User: The target is a Rieske 2Fe-2S domain-containing protein from a Gemmatimonadaceae bacterium.

Target sequence: MTRAGNAYEVVARVNELATGTMQAVVLSTGEKVCLIRTAAGYCALADRCSHRDFPLSAGEVTSDGLIECSWHGAQFDPVTGVMLTGPGGDDVKTYDVRIEDNSIMIAPTSAPR

Starting nanobody, numbered sequentially along the chain: QVQLVESVGGLVQPGDSLRLSCAASGPTSRILVTAWFRQVPGKEREFVSHIYRNGKIKYADSVEGRFTISRDSAKRTVYLQMNTLAPEDTAAYYCAARLLGFPPSRGYEDSYSWGQGTLVTVSS

Structure prediction before any mutation:
């Protein structure tokens, strides 16, 4: 892609994350990221429910494929980070995910999606 | 999967307006979000605007204030009203949609169903 693709770092392996689950990971910058595995692939969001910094990874993936914060039920689109419900808060930051040789790699998203 | 058909674009002058439409068919009641993207030849595809099923809307900074996205649910159609067009708005415009319950794929572009694209040219 671009030189910005150099920012990818390995955070986990494929066999460490079950389908339909979420896992907290920490980047080399100290950023906390919620890594999500679905049947179709992977998404990554900042690991915070925007209202109280509650970890998003402690929530659930809904049957509709949204991410629900356990604090007060806010739901997020895992692809865009857009907050769909709740008290009207901030969208969450997204990260690009790449799989290479069974390694899950993450970089900050460089453009809106 | 949904099918999306964009309206015909066109050749316009700077300052003109143009409205694009995106008609959806198939399981349209399951659409989570419909979006417009654009691509200038030789450049990467750029987000323009989206509208979620709950009405939440977002615009790229480059078009905010000039473009308006809207939806007519009865016609299963999403519109992009483009006002005050400038040469830098020249691009192929694509309608895209993602469904509820459809998990993200490996690439974010792969999570969308895409229209064929329509060319908008603003003369320089």
């Amino acid at each position: 892609m671009t030189r910005a693709g150099n920012a990818y770092e390995v955070v986990a392996r494929v066999n460490e994350l079950a389908t339909g689950t979420m896992q907290a990971v920490v980047l080399s910058t100290g950023e906390k990221v919620c890594l999500i595995r679905t049947a179709a692939g992977y998404c990554a969001l900042a690991d915070r429910c925007s209202h109280r910094d509650f970890p998003l990874s402690a929530g659930e993936v809904t049957s509709d494929g949204l991410i629900e914060c356990s604090w007060h039920g806010a739901q997020f689109d895992p692809v865009t980070g857009v907050m769909l419900t709740g008290p009207g808060g901030d969208d969450v930051k997204t990260y690009d995910v790449r799989i290479e040789d069974n390694s899950i790699m993450i970089a900050p998203t460089s453009a809106p999606r | 999967q949904v099918q999306l058909v964009e309206s015909v674009g066109g050749l316009v002058q700077p300052g003109d307006s143009l409205r694009l439409s995106c008609a959806a068919s198939g399981p349209t009641s399951r659409i989570l979000v419909t979006a417009w993207f654009r691509q200038v030849p030789g450049k990467e595809r750029e987000f323009v605007s989206h509208i979620y099923r709950n009405g939440k809307i977002k615009y790229a900074d480059s078009v905010e204030g000039r473009f308006t996205i809207s939806r007519d649910s009865a016609k299963r159609t999403v519109y992009l009203q483009m006002n005050t067009l400038a040469p830098e708005d020249t691009a192929a415009y694509y309608c895209a949609a993602r469904l509820l319950g459809f998990p993200p794929s490996r690439g974010y572009e792969d999570s969308y169903s895409w229209g064929q694209g329509t060319l908008v040219t603003v003369s320089s």

Expert: Every structure and change in binding described here is a prediction, with no measurement behind it.

User: What does Tyr112→His do in the nanobody's CDR3, where the tyrosine only grazes target Arg113?

Expert: It is expected to reduce affinity relative to the starting design, which remains the reference. His112 has no lasting contact with the target, though losing so faint a touch hardly explains the result.

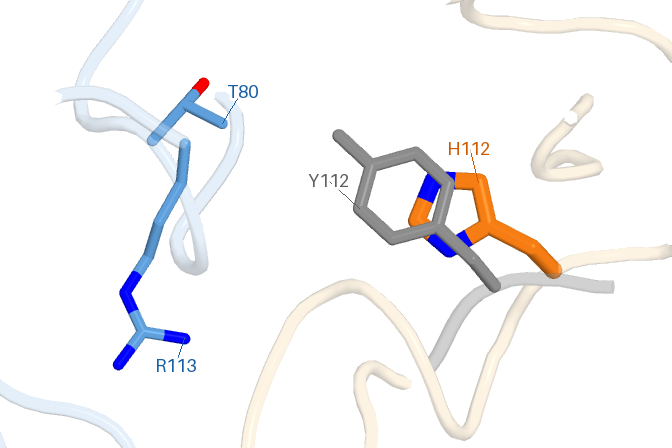
Tyr112→His near target Thr80 and Arg113, with the old side chain in gray, the new one in orange and target residues in blue. Here and below, any dashes link polar atoms that lie close in one sampled model; the discussion ignores those that don't recur across predictions.

User: CDR3 Gly101 forms a backbone-to-backbone hydrogen bond with target Asp64. What about Gly101→Leu?

Expert: The mutation is computed to be unfavorable. The hydrogen bond survives, and binder Pro104 gains contact with target Ala39, so the contacts don't explain it. The loop may prefer glycine's backbone freedom here.

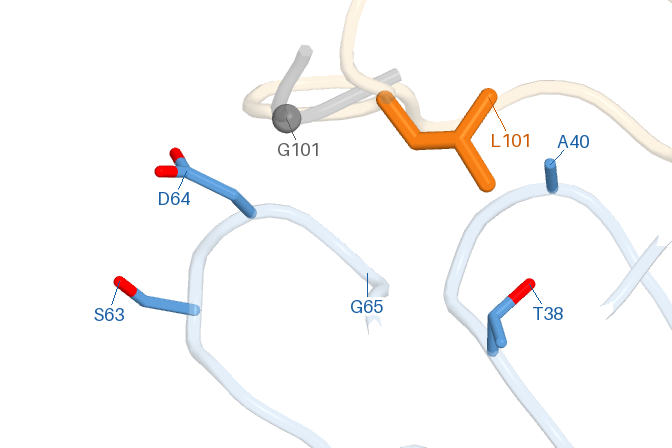
Gly101→Leu beside target Ser63, Asp64 and Gly65.

User: In CDR2, Tyr52 hydrogen-bonds to target Asp77 and Thr80 and rests against Asp77, Val82 and Leu84. How does Tyr52→Leu fare?

Expert: It is expected to hurt greatly, and no reliable bound arrangement emerges. Leucine's side chain cannot form hydrogen bonds, but its branched, nonpolar shape may also be a poor fit for this partly polar spot.

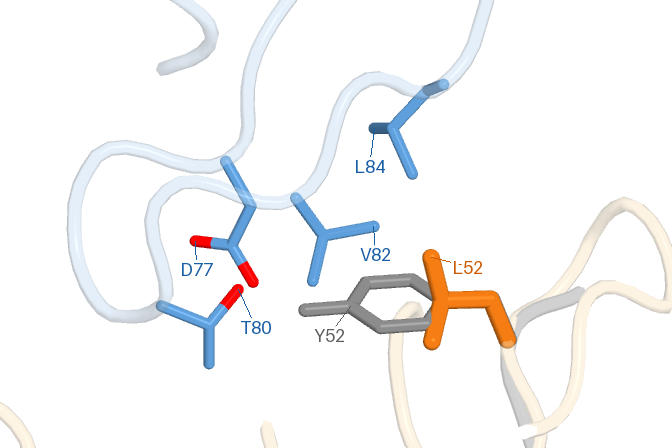
Tyr52→Leu laid onto the reference pose, with target Asp77, Thr80, Val82 and Leu84.

User: And Arg106→Gly, in CDR3, where the arginine just brushes target Ala40?

Expert: This is expected to enhance affinity, and the variant becomes the reference. Gly106 makes no steady contact itself, but binder Tyr108 now lies against Ala40. Removing a long, charged side chain that contributed little may let the loop settle an aromatic ring onto that patch.

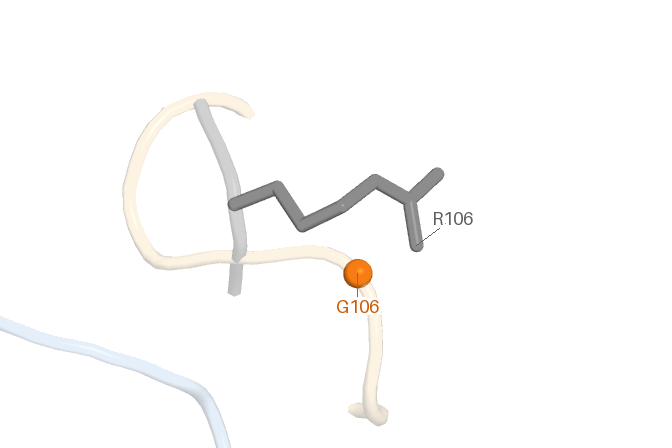
Arg106→Gly, with the old binder laid onto the new pose and no target residue close enough to show.

User: CDR3 Arg98 forms a salt bridge with target Asp77 and leans on Val79. What happens with Arg98→Lys?

Expert: The computed effect is strongly unfavorable, with no dependable placement of the nanobody. Lysine keeps the positive charge, so the site probably also needs arginine's reach and its flat guanidinium group, which can engage both oxygens of a carboxylate.

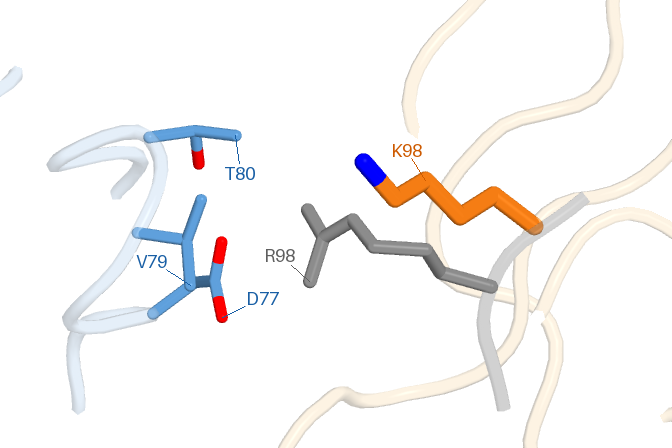
Arg98→Lys near target Asp77, Val79 and Thr80.

User: What about Pro103→Phe with Tyr112→Gly, both in CDR3? The proline sits against target Ala40, and the tyrosine skims Arg113.

Expert: Together they are expected to reduce affinity sharply, leaving the binding mode uncertain. Both could loosen the loop, one by removing a rigid proline and the other by adding a flexible glycine, but their effects cannot be separated.

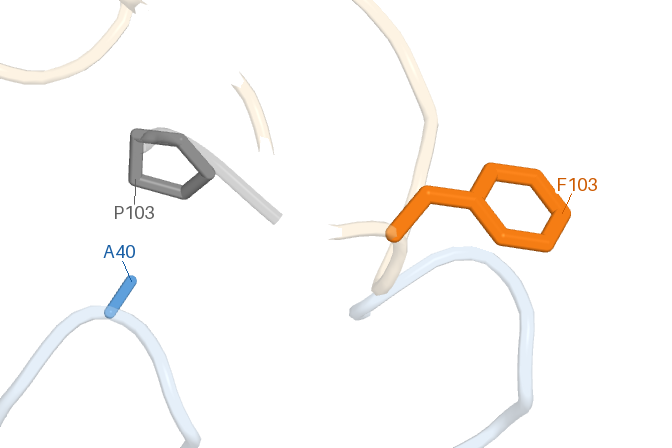
Pro103→Phe laid onto the reference pose, beside target Ala40.

User: Suppose Tyr52→Val is paired with Pro103→Glu. Tyr52 contacts target Asp77, Thr80, Val82 and Leu84, while Pro103 meets Ala40.

Expert: That pair is computed to be highly unfavorable and yields no convincing complex. Valine may fit poorly, as leucine seems to, while glutamate brings charge to a nonpolar contact. Either could be responsible.

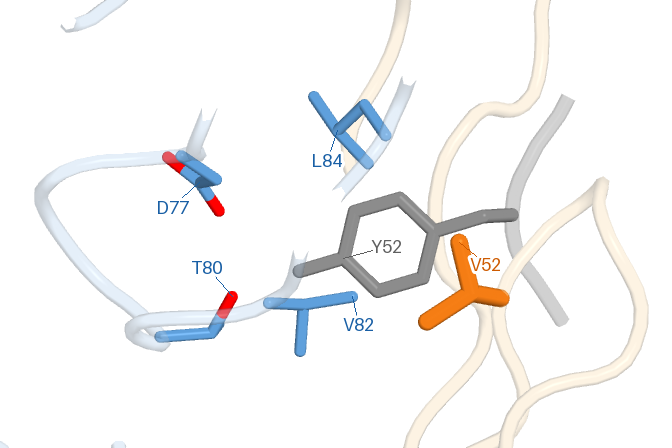
Tyr52→Val among target Asp77, Thr80, Val82 and Leu84.

User: In the reference's CDR3, Phe102 lies against target Thr38, Val61 and Gly65. Tyr108 hydrogen-bonds to Thr38 and covers Ala40, Gly41, Tyr42, Cys43 and Val79. What do Phe102→Val and Tyr108→Arg do?

Expert: Predicted affinity is essentially unchanged, and the reference stays. The nanobody shifts: Val102 has no stable contact, and Arg108 lies against target Arg113. Binder Pro103 moves from target Ala40 to Ala39, while binder Pro104 touches target Thr38 and gains a backbone hydrogen bond with it. These new contacts may offset the loss of both rings.

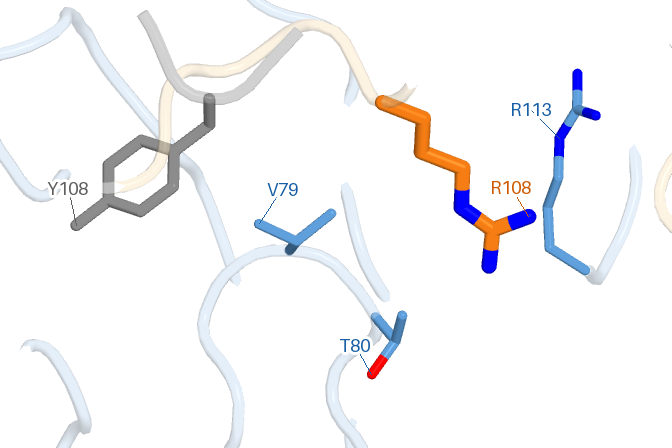
Tyr108→Arg with target Val79, Thr80 and Arg113, the old binder laid onto the new pose.

User: How about Leu100→Asp with Tyr112→Lys? In CDR3, Leu100 touches target Leu66, and Tyr112 has its faint contact with Arg113.

Expert: Expect these to hurt badly, as the prediction finds no trustworthy pose. Aspartate would replace a hydrophobic contact with a negative charge near target Asp64, and lysine would bring a positive charge near Arg113. Neither is tested alone.

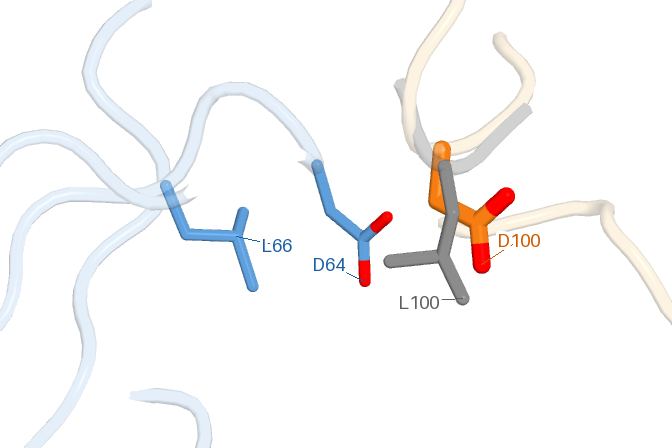
Leu100→Asp beside target Asp64 and Leu66.

User: CDR1 Leu32 rests on target Leu84, and Gly101 has its backbone bond to Asp64. What comes of Leu32→Tyr plus Gly101→Ser?

Expert: A large drop in affinity is expected, with no well-defined complex. Tyrosine may be too bulky for the leucine's place, and serine may restrict the backbone at 101, though the blame cannot be divided.

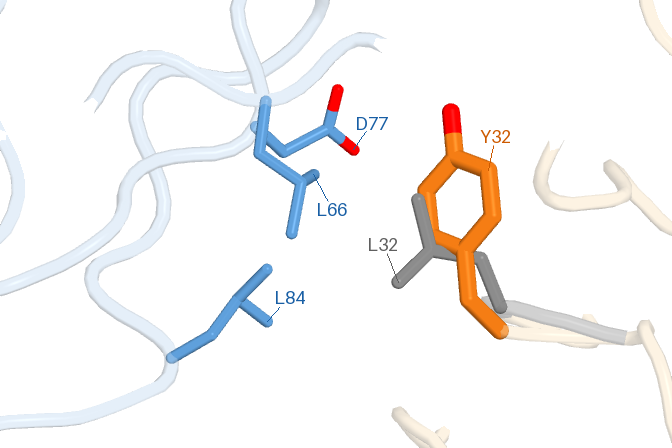
Leu32→Tyr laid onto the reference pose, with target Leu66, Asp77 and Leu84.

User: CDR2 Lys56 touches target Val82, hydrogen-bonds to the Met83 backbone and forms a salt bridge with Asp91. What is predicted for Lys56→Pro?

Expert: It is computed to be unfavorable. Pro56 keeps the Val82 contact but loses both polar interactions. Binder Lys58 takes over the salt bridge to Asp91, which apparently does not make up for the lost hydrogen bond or proline's constraint on the backbone.

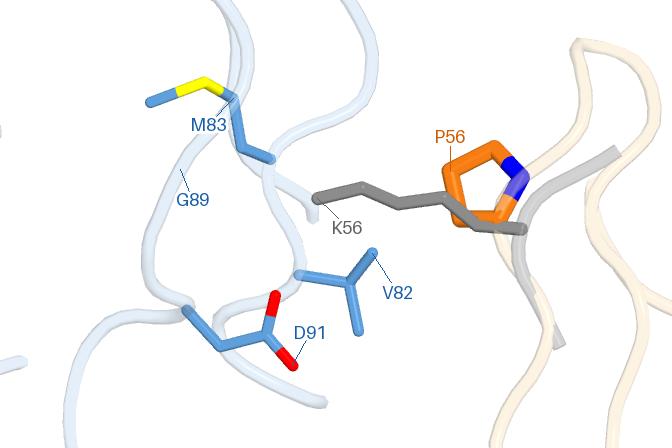
Lys56→Pro near target Val82, Met83, Gly89 and Asp91.

User: And Arg98→His with Pro103→Thr? Arg98 engages target Asp77 and Val79, and Pro103 touches Ala40.

Expert: The combination is expected to hurt severely, and the nanobody finds no clear position. Histidine is shorter than arginine and mostly neutral, so it probably cannot hold the salt bridge. Threonine's share is unknown.

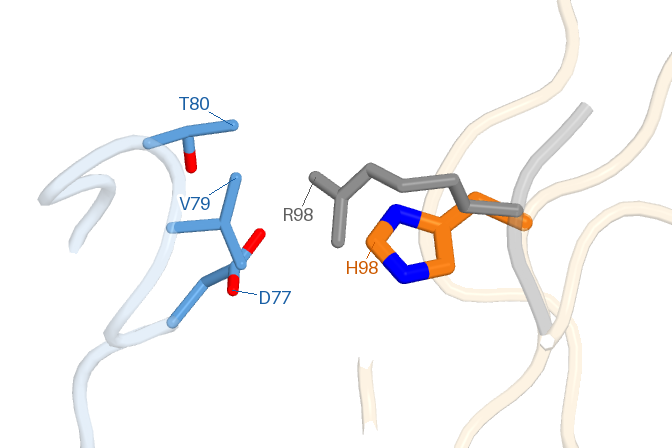
Arg98→His near target Asp77, Val79 and Thr80.

User: What if Tyr52→Val comes with Gly106→Tyr? Tyr52 bonds to target Asp77 and Thr80 and touches Val82 and Leu84, whereas Gly106 has no steady contact.

Expert: This variant is computed to be very unfavorable, without a reliable pose. Valine at 52 appears in both this and an earlier poor variant, making it a suspect, but that says little about Tyr106.

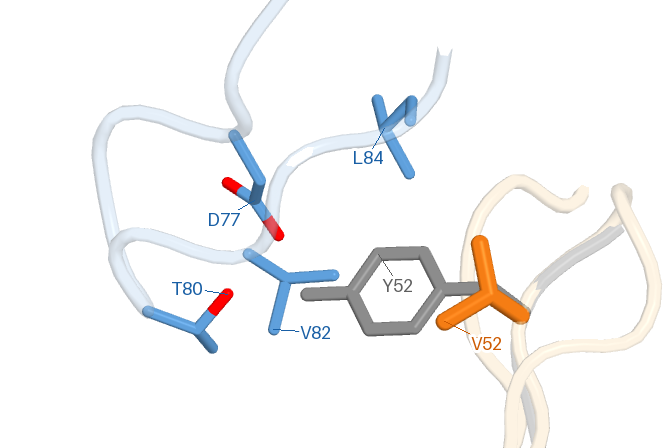
Tyr52→Val laid onto the reference pose, with target Asp77, Thr80, Val82 and Leu84.

User: Consider Arg98→Tyr and Tyr108→Trp. Arg98 pairs with target Asp77, and Tyr108 bonds to Thr38 and spans Ala40 through Cys43, plus Val79.

Expert: They are expected to reduce affinity greatly, and the docking becomes uncertain. Losing the salt bridge could be enough, given that even lysine is poor at 98. Tryptophan's own effect cannot be read from this pair.

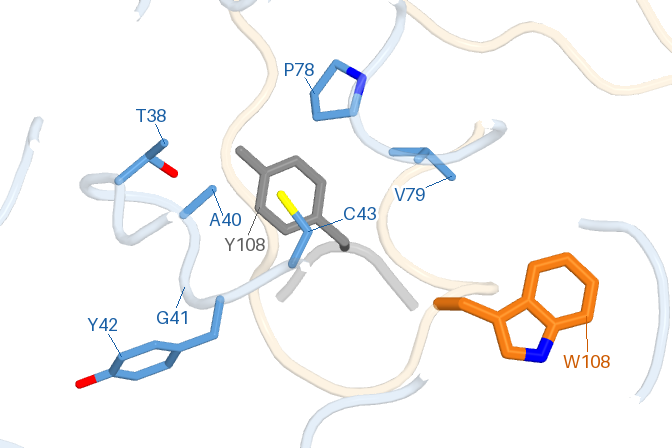
Tyr108→Trp laid onto the reference pose, with target Thr38, Ala40 through Cys43, Pro78 and Val79.

User: How do Leu32→Tyr and Tyr52→His do together? Both original residues touch target Leu84, and Tyr52 also reaches Asp77, Thr80 and Val82.

Expert: The prediction is strongly unfavorable, with no credible bound structure. Both mutations alter the same area, where a larger residue at 32 and a different ring at 52 may not fit. Neither is singled out.

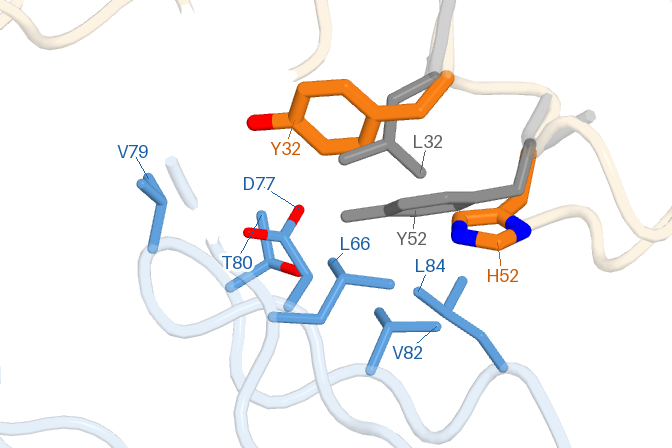
Leu32→Tyr and Tyr52→His laid onto the reference pose, near target Leu66, Asp77, Thr80, Val82 and Leu84.

User: What about Arg98→His with Pro103→Trp, replacing the residues that meet target Asp77 and Val79, and Ala40, respectively?

Expert: These are expected to hurt a great deal, and no firm pose results. Histidine probably gives up the salt bridge, and tryptophan may crowd the small alanine contact. Since Pro103 is only replaced alongside other mutations, its importance stays unclear.

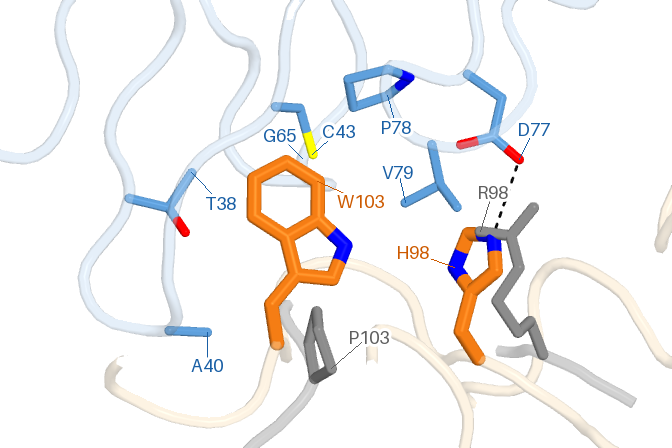
Arg98→His and Pro103→Trp, with target residues including Thr38, Ala40, Asp77 and Val79.

User: CDR2 Asn54 touches target Leu84 and hydrogen-bonds to its backbone. What does Asn54→Met do?

Expert: It is computed to be about neutral, so the reference is kept. Met54 loses the hydrogen bond but still lies against Leu84, where its nonpolar side chain may compensate.

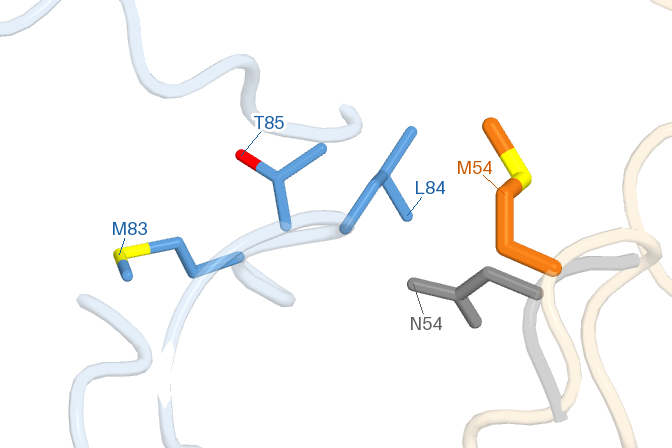
Asn54→Met beside target Met83, Leu84 and Thr85.

User: What about Tyr52→Ser with Gly106→Tyr? Tyr52 has its contacts with target Asp77, Thr80, Val82 and Leu84, and Gly106 has none that persist.

Expert: This pair is expected to enhance affinity greatly and becomes the reference. Ser52 only grazes Val82 and Leu84. Tyr106 hydrogen-bonds to target Thr38 and covers Ala40 through Cys43 and Val79, taking the patch that binder Tyr108 held. Binder Val33 gains contact with target Val82, and binder Asn54 and Lys56 gain hydrogen bonds to the target backbone at Met83 and Gly89, respectively.

A small residue at 52 may let its neighbors approach more closely. The matching variant with Val52 does far worse, so that residue's identity matters, but neither mutation here is tested alone.

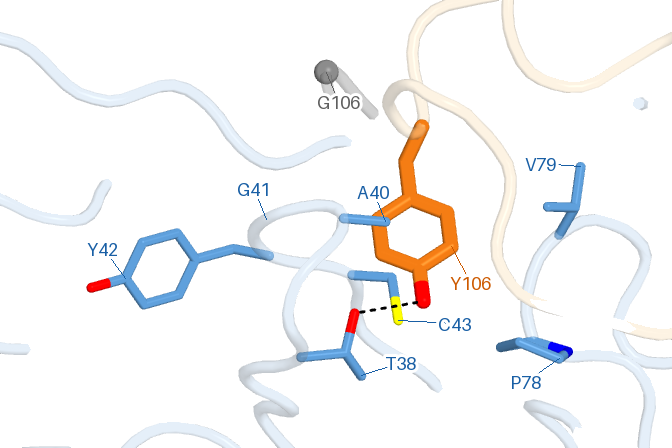
Gly106→Tyr with target Thr38, Ala40 through Cys43, Pro78 and Val79, the old binder laid onto the new pose.

User: Which design is best overall, and what does this target want from a binder?

Expert: The best carries Tyr52→Ser and Arg106→Tyr relative to the start. It is predicted to bind far better, with a confidently modelled interface.

Final sequence: QVQLVESVGGLVQPGDSLRLSCAASGPTSRILVTAWFRQVPGKEREFVSHISRNGKIKYADSVEGRFTISRDSAKRTVYLQMNTLAPEDTAAYYCAARLLGFPPSYGYEDSYSWGQGTLVTVSS

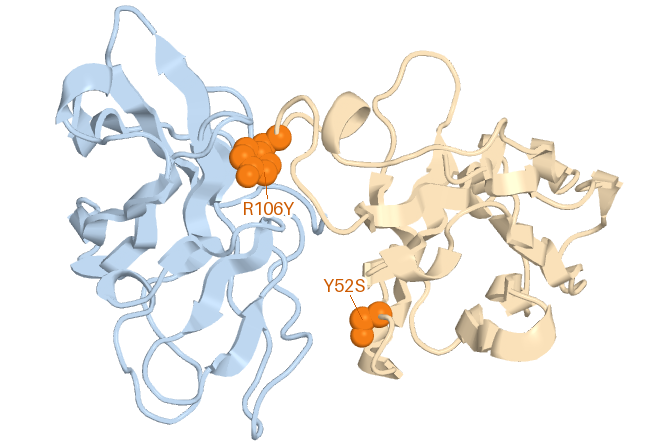
The final complex, with the target in pale blue, the binder in pale orange and side chains that differ from the start as orange spheres.

The predictions favor arginine at binder position 98 to pair with target Asp77, and a tyrosine that bonds to target Thr38 while covering Ala40 through Cys43 and Val79. The best design supplies that ring from 106, together with a small serine at 52. They also favor Lys56 for target Asp91 and the nearby backbone, and Gly101 opposite target Asp64.

Less firmly, they support keeping the binder's nonpolar contacts: Leu32 against target Leu84, Leu100 against Leu66 and Pro103 against Ala40. Binder position 54 accepts asparagine or methionine, and 102 and 108 can change together if the pose shifts.

They argue against replacing Arg98, even with lysine, and against leucine at 52 or 101, proline at 56 and histidine at 112. Valine or histidine at 52, tyrosine at 32 and aspartate at 100 also look risky, though that evidence comes only from paired mutations.